Biochemist: Our starting design is a 68-residue minibinder: MDIDELIEEARSLIREIAKVAPALKAEAGSSSSDDKNSIEIAINKFKLSNLIQQLRDVQEAIAEEASS

Its target is a pimeloyl-[acyl-carrier protein] methyl ester esterase from Pirellulaceae: MLQNGRMKTKLLLISGWAFGNDALFSLARELEAEFEVDQLAAEDILSPGQLNQMLPANQPCVLVGWSLGGMLALEAATNLTPGSMLVLIGSTGKFCSGKSIEDKEIPHGVPPAQLRSLSISLRRQPEQTVANFYKQSALPHAVIDQPANVGNDNKKLNEGLNYLGDRDLRSVAADLQVPTLVLHGTEDQVIPIAASEDLSRLLCRSKFLVFDQVGHDLPIREPVWVANHILDFWNTQSTGDDAR

A model of the two together, with the target as the first chain:
Amino acid sequence: MLQNGRMKTKLLLISGWAFGNDALFSLARELEAEFEVDQLAAEDILSPGQLNQMLPANQPCVLVGWSLGGMLALEAATNLTPGSMLVLIGSTGKFCSGKSIEDKEIPHGVPPAQLRSLSISLRRQPEQTVANFYKQSALPHAVIDQPANVGNDNKKLNEGLNYLGDRDLRSVAADLQVPTLVLHGTEDQVIPIAASEDLSRLLCRSKFLVFDQVGHDLPIREPVWVANHILDFWNTQSTGDDAR
Amino acid sequence: MDIDELIEEARSLIREIAKVAPALKAEAGSSSSDDKNSIEIAINKFKLSNLIQQLRDVQEAIAEEASS
């Protein structure tokens, strides 16, 4: 789609676990003046290579992922064209903790037992389990939006939990050369902010910014702040080598 | 999930409750009324409620597995 005789850069916007493709609508609206925004649900791109097939061939793009969507974006970022940018919101390189705390210097990850408990609850009470996750994501505040009923079947939601349990992307992050913006709410009760801090330290070309007193739902609760920092970071990269 | 694994999930949830419930009681008994204390109370109230619900779900799964 052309605007003012120029094609807009494609931006893929990937929501978190159990949030539909439209969950980040307000953020998408803030970005549409600059980008051609495609909104994706994480559960629709869990299979290997699905996200990579959506990346524009030989053109730079912006890949924005929230939570589970951030891990998917990070994994796909190795296939981004030069000039591209990665944005990770409320995300991590490894969701689950390791085998023991001693092996992984005070891990920030969720114990695998907690993920299994979530899977059991999802199977038995899917609507209540998702509603509780939305409340957890909004902490310490009340839920702003209650997304529509889970349109995804429990199988896709559980496949998302399996991805969260199985993936360790820290070596991918350490090797990545893509400019990366890392955003996190200080009160995030789903992915502790320390996980993003550690991830940003692995990323050689990163900027780490926090929003005080907001939790996991940062891109829903503060879409203007998120969009402004995405645009500022993009404009810095797009003006070339001024950072020399 | 077999019954032994379900029992271990229940034990894990009980261990988490044992951490959160005393912390919440200590926070609620504090005379501090600052915003950080209020945020911590709200978070721990949700955590406790969520853990209790997950434990109920696991207990029901144990009952079903034992009956099958």

How do they fit together?

Structural biologist: Every structure and outcome here is computed, not measured. Residues numbered above 100 are the target's; the others are the binder's. On the binder's first helix, Glu9 pairs with Arg116 and Leu13 touches Ser117. On the second, Ile39 meets Pro140, Phe46 lies against Asn132, Lys135, Gln136 and Leu139, and Glu60 and Glu64 form salt bridges with Arg124.

Biochemist: Does A42S+D57E+E64Y raise predicted binding?

Structural biologist: No, it lowers it sharply, and no reliable complex emerges. On the second helix, Ala42 grazed Leu139, Asp57 hydrogen-bonded to Ser121, and Glu64 paired with Arg124. Losing that charge or lengthening the aspartate could each matter.

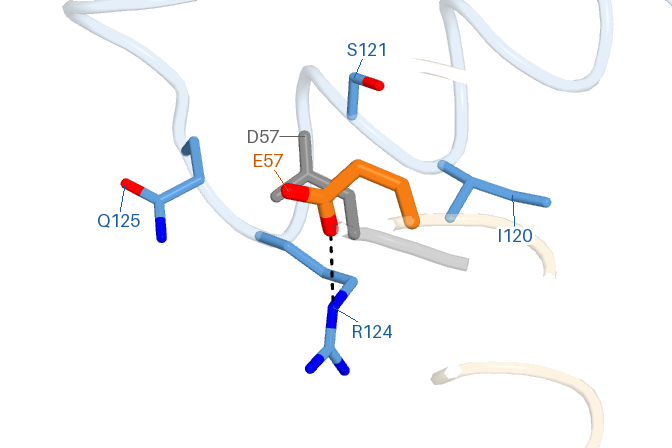
D57E near Ser121 and Arg124, with the old side chain gray, the new one orange and target residues blue. Here and below, any dashes link polar atoms that lie close in one sampled model; the text counts only contacts that most of the models share.

Biochemist: Does E16N+F46D+K47Q strengthen or weaken the modelled complex?

Structural biologist: It weakens it greatly. Asp46 gains a salt bridge to Lys135 but lacks the ring's packing against Asn132 and Gln136, probably a poor trade. Position 47 loses its light touch on Gln189, while first-helix position 16 still skims Gln114.

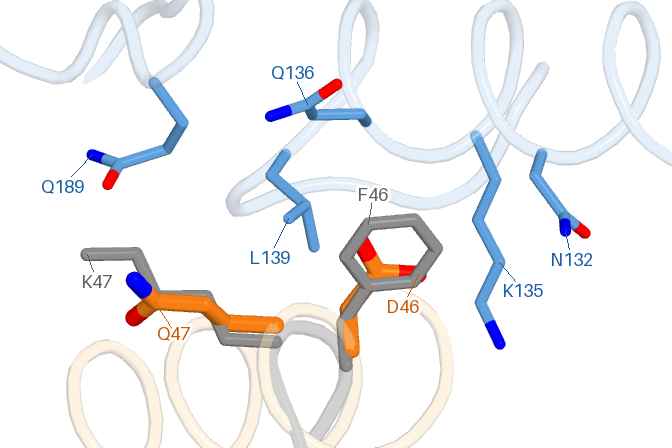
F46D and K47Q beside Asn132, Lys135, Gln136, Leu139 and Gln189.

Biochemist: Does E16D+F46G+E64I weaken the predicted interaction?

Structural biologist: Yes, severely, leaving its placement uncertain. Glu16 contributed little contact, but glycine removes the Phe46 ring and can destabilize a helix, and isoleucine cannot pair with Arg124.

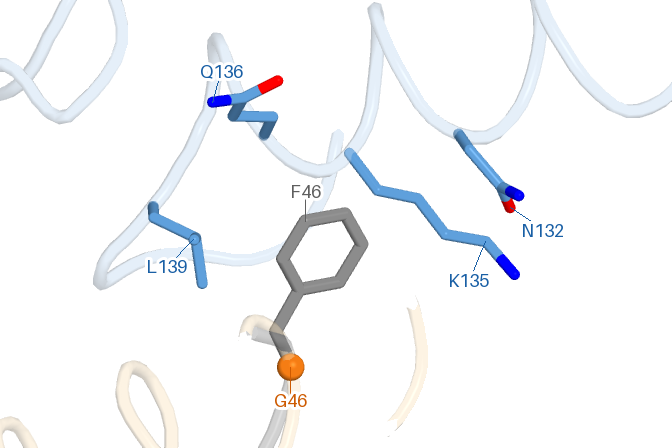
F46G overlaid on the earlier pose, near Asn132, Lys135, Gln136 and Leu139.

Biochemist: E9Q+L13F+Q53H would impair predicted recognition. True?

Structural biologist: True. Gln9 keeps a hydrogen bond to Ser117 but loses the Arg116 salt bridge. Phe13 touches Ser117 as leucine did, and second-helix position 53 moves from brushing Gln125 to brushing Gln128 and Asn132. Val58 also leaves Ile120, suggesting a shifted fit.

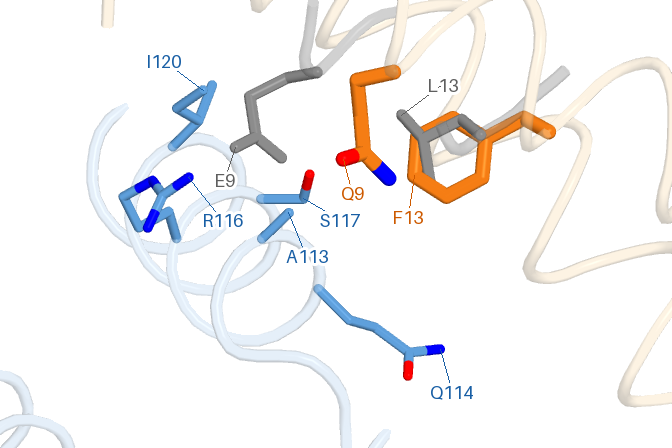
E9Q and L13F near Ala113, Arg116 and Ser117.

Biochemist: Is L13F+E16Q+Q53M expected to improve binding?

Structural biologist: No, it reduces it. Gln16 and Met53 make only glancing contacts. Glu64 gains Arg123, but Glu9 loses its bond to Ser117 and Val58 again leaves Ile120. Phe13, common to both designs, may be too bulky against Ser117, though it never appears alone.

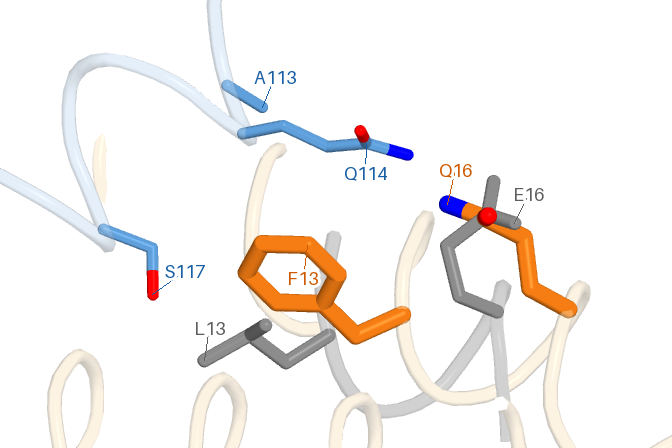
L13F and E16Q beside Ala113, Gln114 and Ser117.

Biochemist: Is the predicted complex stronger or weaker with E9R+I39L+Q53K?

Structural biologist: Much weaker, with no dependable arrangement. Arg9 would face the like-charged Arg116, a plausible cause. Leu39 also reshapes the contact with Pro140, and Lys53 adds positive charge near Gln125.

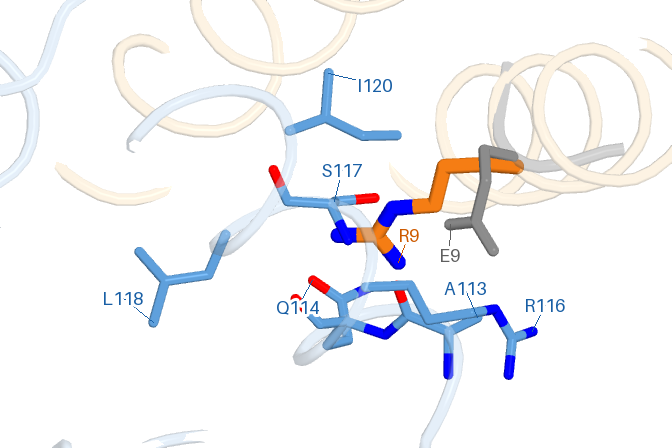
E9R on the earlier pose, near Ala113, Arg116 and Ser117.

Biochemist: Does E9L+V58R loosen the modelled interaction?

Structural biologist: Yes, drastically, and the binder's position becomes unclear. Leucine gives up Glu9's bonds to Arg116 and Ser117. Arginine puts a long, charged side chain where Val58 met Ile120, which may suit that hydrophobic spot badly.

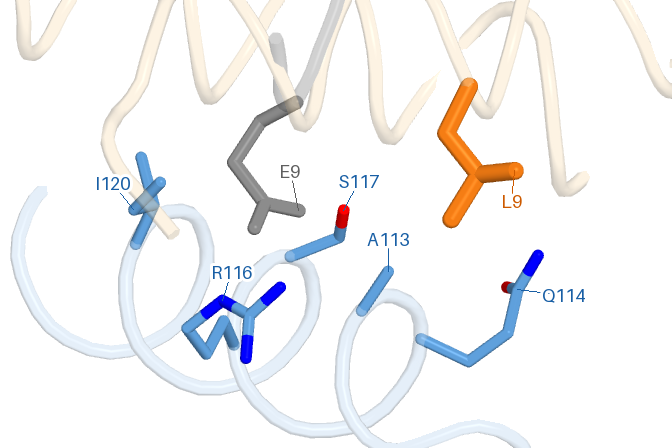
E9L on the earlier pose, beside Arg116, Ser117 and Ile120.

Biochemist: Suppose I say I39M+Q54Y harms predicted recognition. Is that true?

Structural biologist: No, recognition improves, and this design becomes the current lead. On the second helix, Gln54 only grazed Ser117, Leu118 and Ser121, whereas tyrosine packs against them all. Met39 keeps Pro140 and reaches Gln213. Fuller packing at either site could explain the gain.

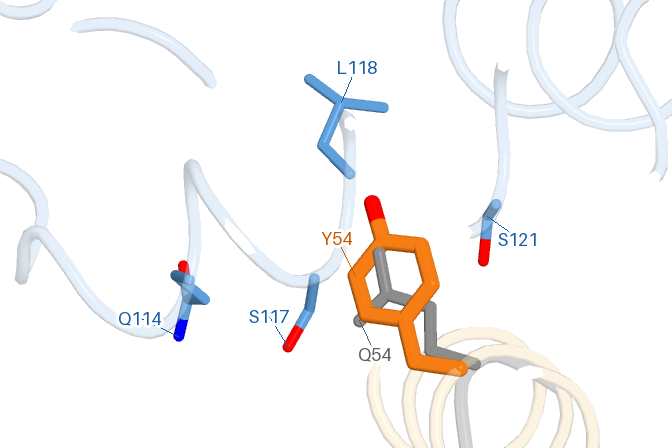
Q54Y beside Gln114, Ser117, Leu118 and Ser121.

Biochemist: Does adding Y54K+A61R+E64L increase predicted binding?

Structural biologist: No, it falls steeply, with no trustworthy complex. The tyrosine ring and Glu64's salt bridge both go. Arginine replaces the small Ala61 beside Ile120 and Arg124, probably inviting repulsion.

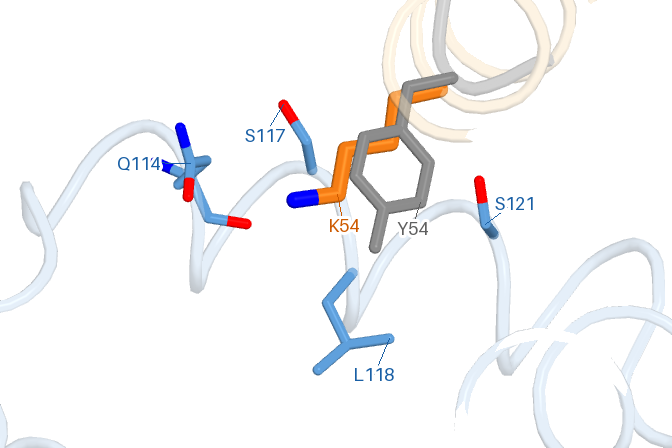
Y54K on the earlier pose, near Ser117, Leu118 and Ser121.

Biochemist: Does E9Q+A42G tighten or loosen the modelled complex?

Structural biologist: Neither, so the current lead stays. Gln9 hydrogen-bonds to Arg116, Ser117 and the Ala113 backbone, perhaps compensating for the lost salt bridge. Gly42 gives up only faint contacts with Leu139 and Pro140.

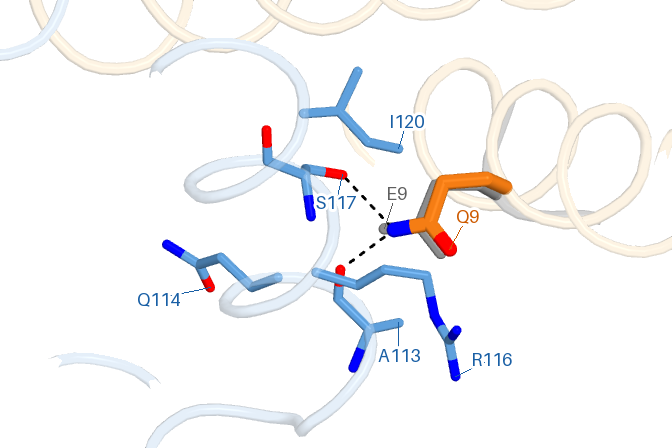
E9Q near Ala113, Arg116 and Ser117.

Biochemist: Would A42L+E60Q+E64W weaken the computed interaction?

Structural biologist: Yes, by a lot. Leu42 packs against Leu139 and Pro140, but both glutamate salt bridges to Arg124 disappear. Gln60 offers a hydrogen bond instead, and Trp64 finds no lasting partner. The lost charge probably outweighs the added packing.

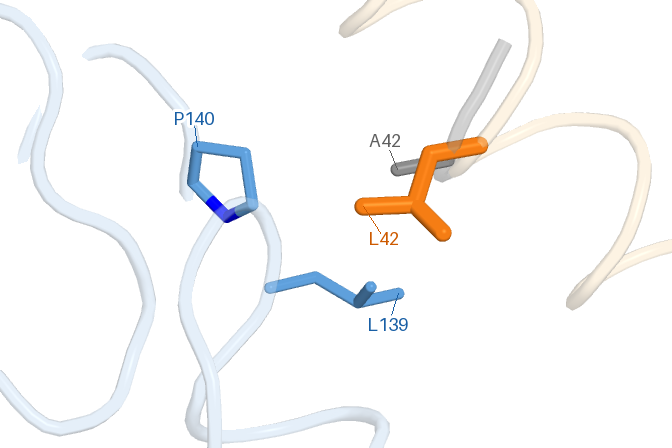
A42L beside Leu139 and Pro140.

Biochemist: True or false: E9I+E60L+A61D impairs predicted recognition.

Structural biologist: False; it improves, making this design the current lead. Ile9 trades polar bonds for packing against Arg116, and Leu60 trades its salt bridge for packing against Arg124. Asp61 pairs with both Arg123 and Arg124, which alanine could not do. Relocating the acid may help, but the edits arrive together.

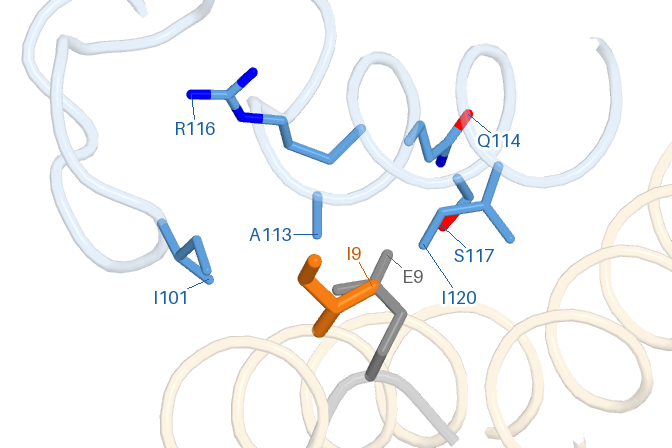
E9I beside Ala113, Arg116, Ser117 and Ile120.

Biochemist: Does E8A+Q53Y+Y54V boost predicted binding?

Structural biologist: No, it stays about level. Val54 retains only Ser117, but Tyr53 packs against Gln125 and Gln128 and hydrogen-bonds to Thr129, possibly offsetting that loss. On the first helix, Ala8 sheds both packing against Ile101 and a like charge near Glu102.

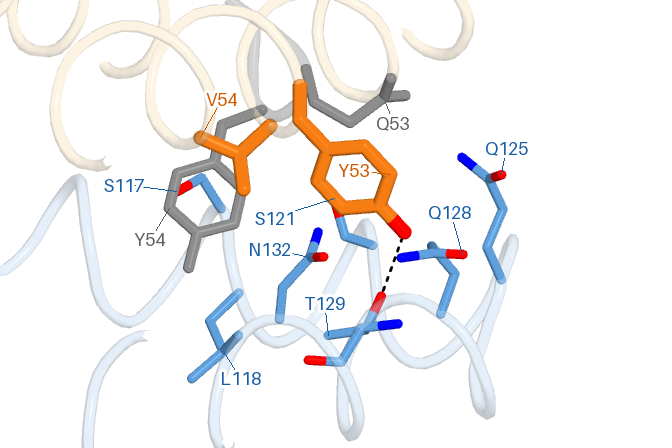
Q53Y and Y54V near Ser117, Leu118, Ser121, Gln125, Gln128 and Thr129.

Biochemist: Does E8M+Y54F strengthen or weaken the predicted complex?

Structural biologist: Neither, so the current lead is unchanged. Phe54 covers Ser117, Leu118 and Ser121 as tyrosine does, suggesting the hydroxyl is dispensable. Met8 removes the charge near Glu102 but only brushes Ile101.

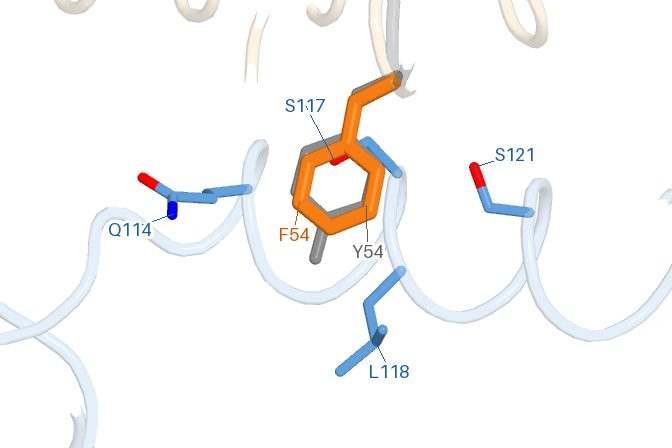
Y54F beside Ser117, Leu118 and Ser121.

Biochemist: Is E5S+K47S+L51I expected to weaken the interaction?

Structural biologist: Yes, greatly, and no convincing placement remains. In the current lead, first-helix Glu5 pairs with Arg116, while second-helix Lys47 hydrogen-bonds to Gln189 and Leu51 rests against Gln114. Serines are probably too short to keep those bonds, and isoleucine changes the packing shape.

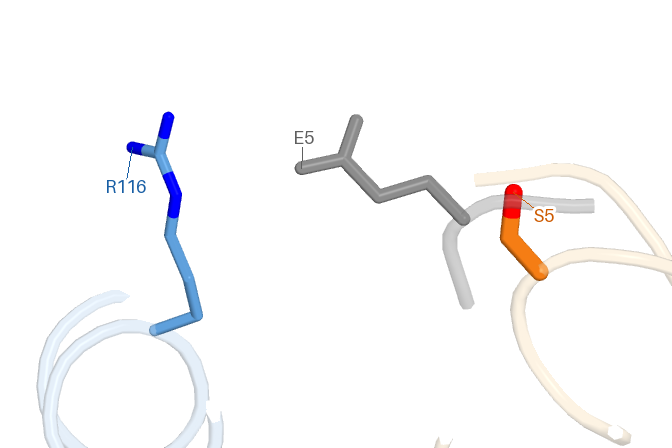
E5S on the earlier pose, beside Arg116.

Biochemist: Which design comes out best overall?

Structural biologist: The one carrying E9I+I39M+Q54Y+E60L+A61D, predicted to bind far better than the start, with a confidently modelled interface: MDIDELIEIARSLIREIAKVAPALKAEAGSSSSDDKNSMEIAINKFKLSNLIQYLRDVQLDIAEEASS

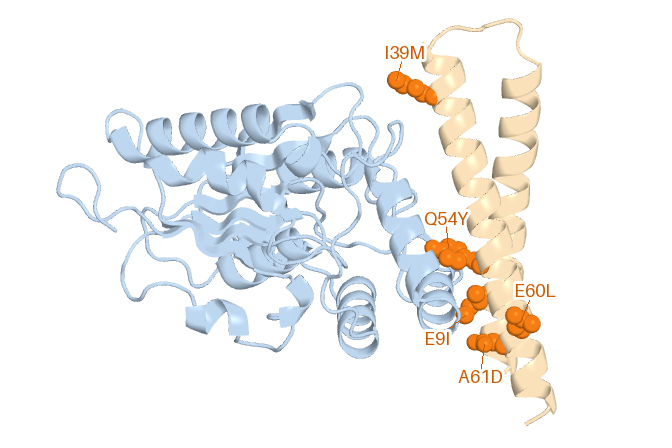
The final complex, with the target pale blue, the binder pale orange and the changed side chains as orange spheres.

Biochemist: What does this target want from a binder?

Structural biologist: With the caution that edits always come in groups, the predictions favor acids facing its arginines: Glu5 at Arg116, Asp61 at Arg123 and Arg124, and Glu64 at Arg124. With those present, positions 9 and 60 can be hydrophobic and pack against the arginines.

They also favor Phe46 by Leu139 and an aromatic ring at 54 over Ser117, Leu118 and Ser121, although valine there holds level alongside Tyr53. Met39 at Pro140, Lys47 at Gln189, Leu51 at Gln114 and Asp57 at Ser121 support the interface, while position 8 appears tolerant.

They argue against arginine at 9, 58 or 61, a bulky ring at 13, and giving up either Phe46 or the charge at 64.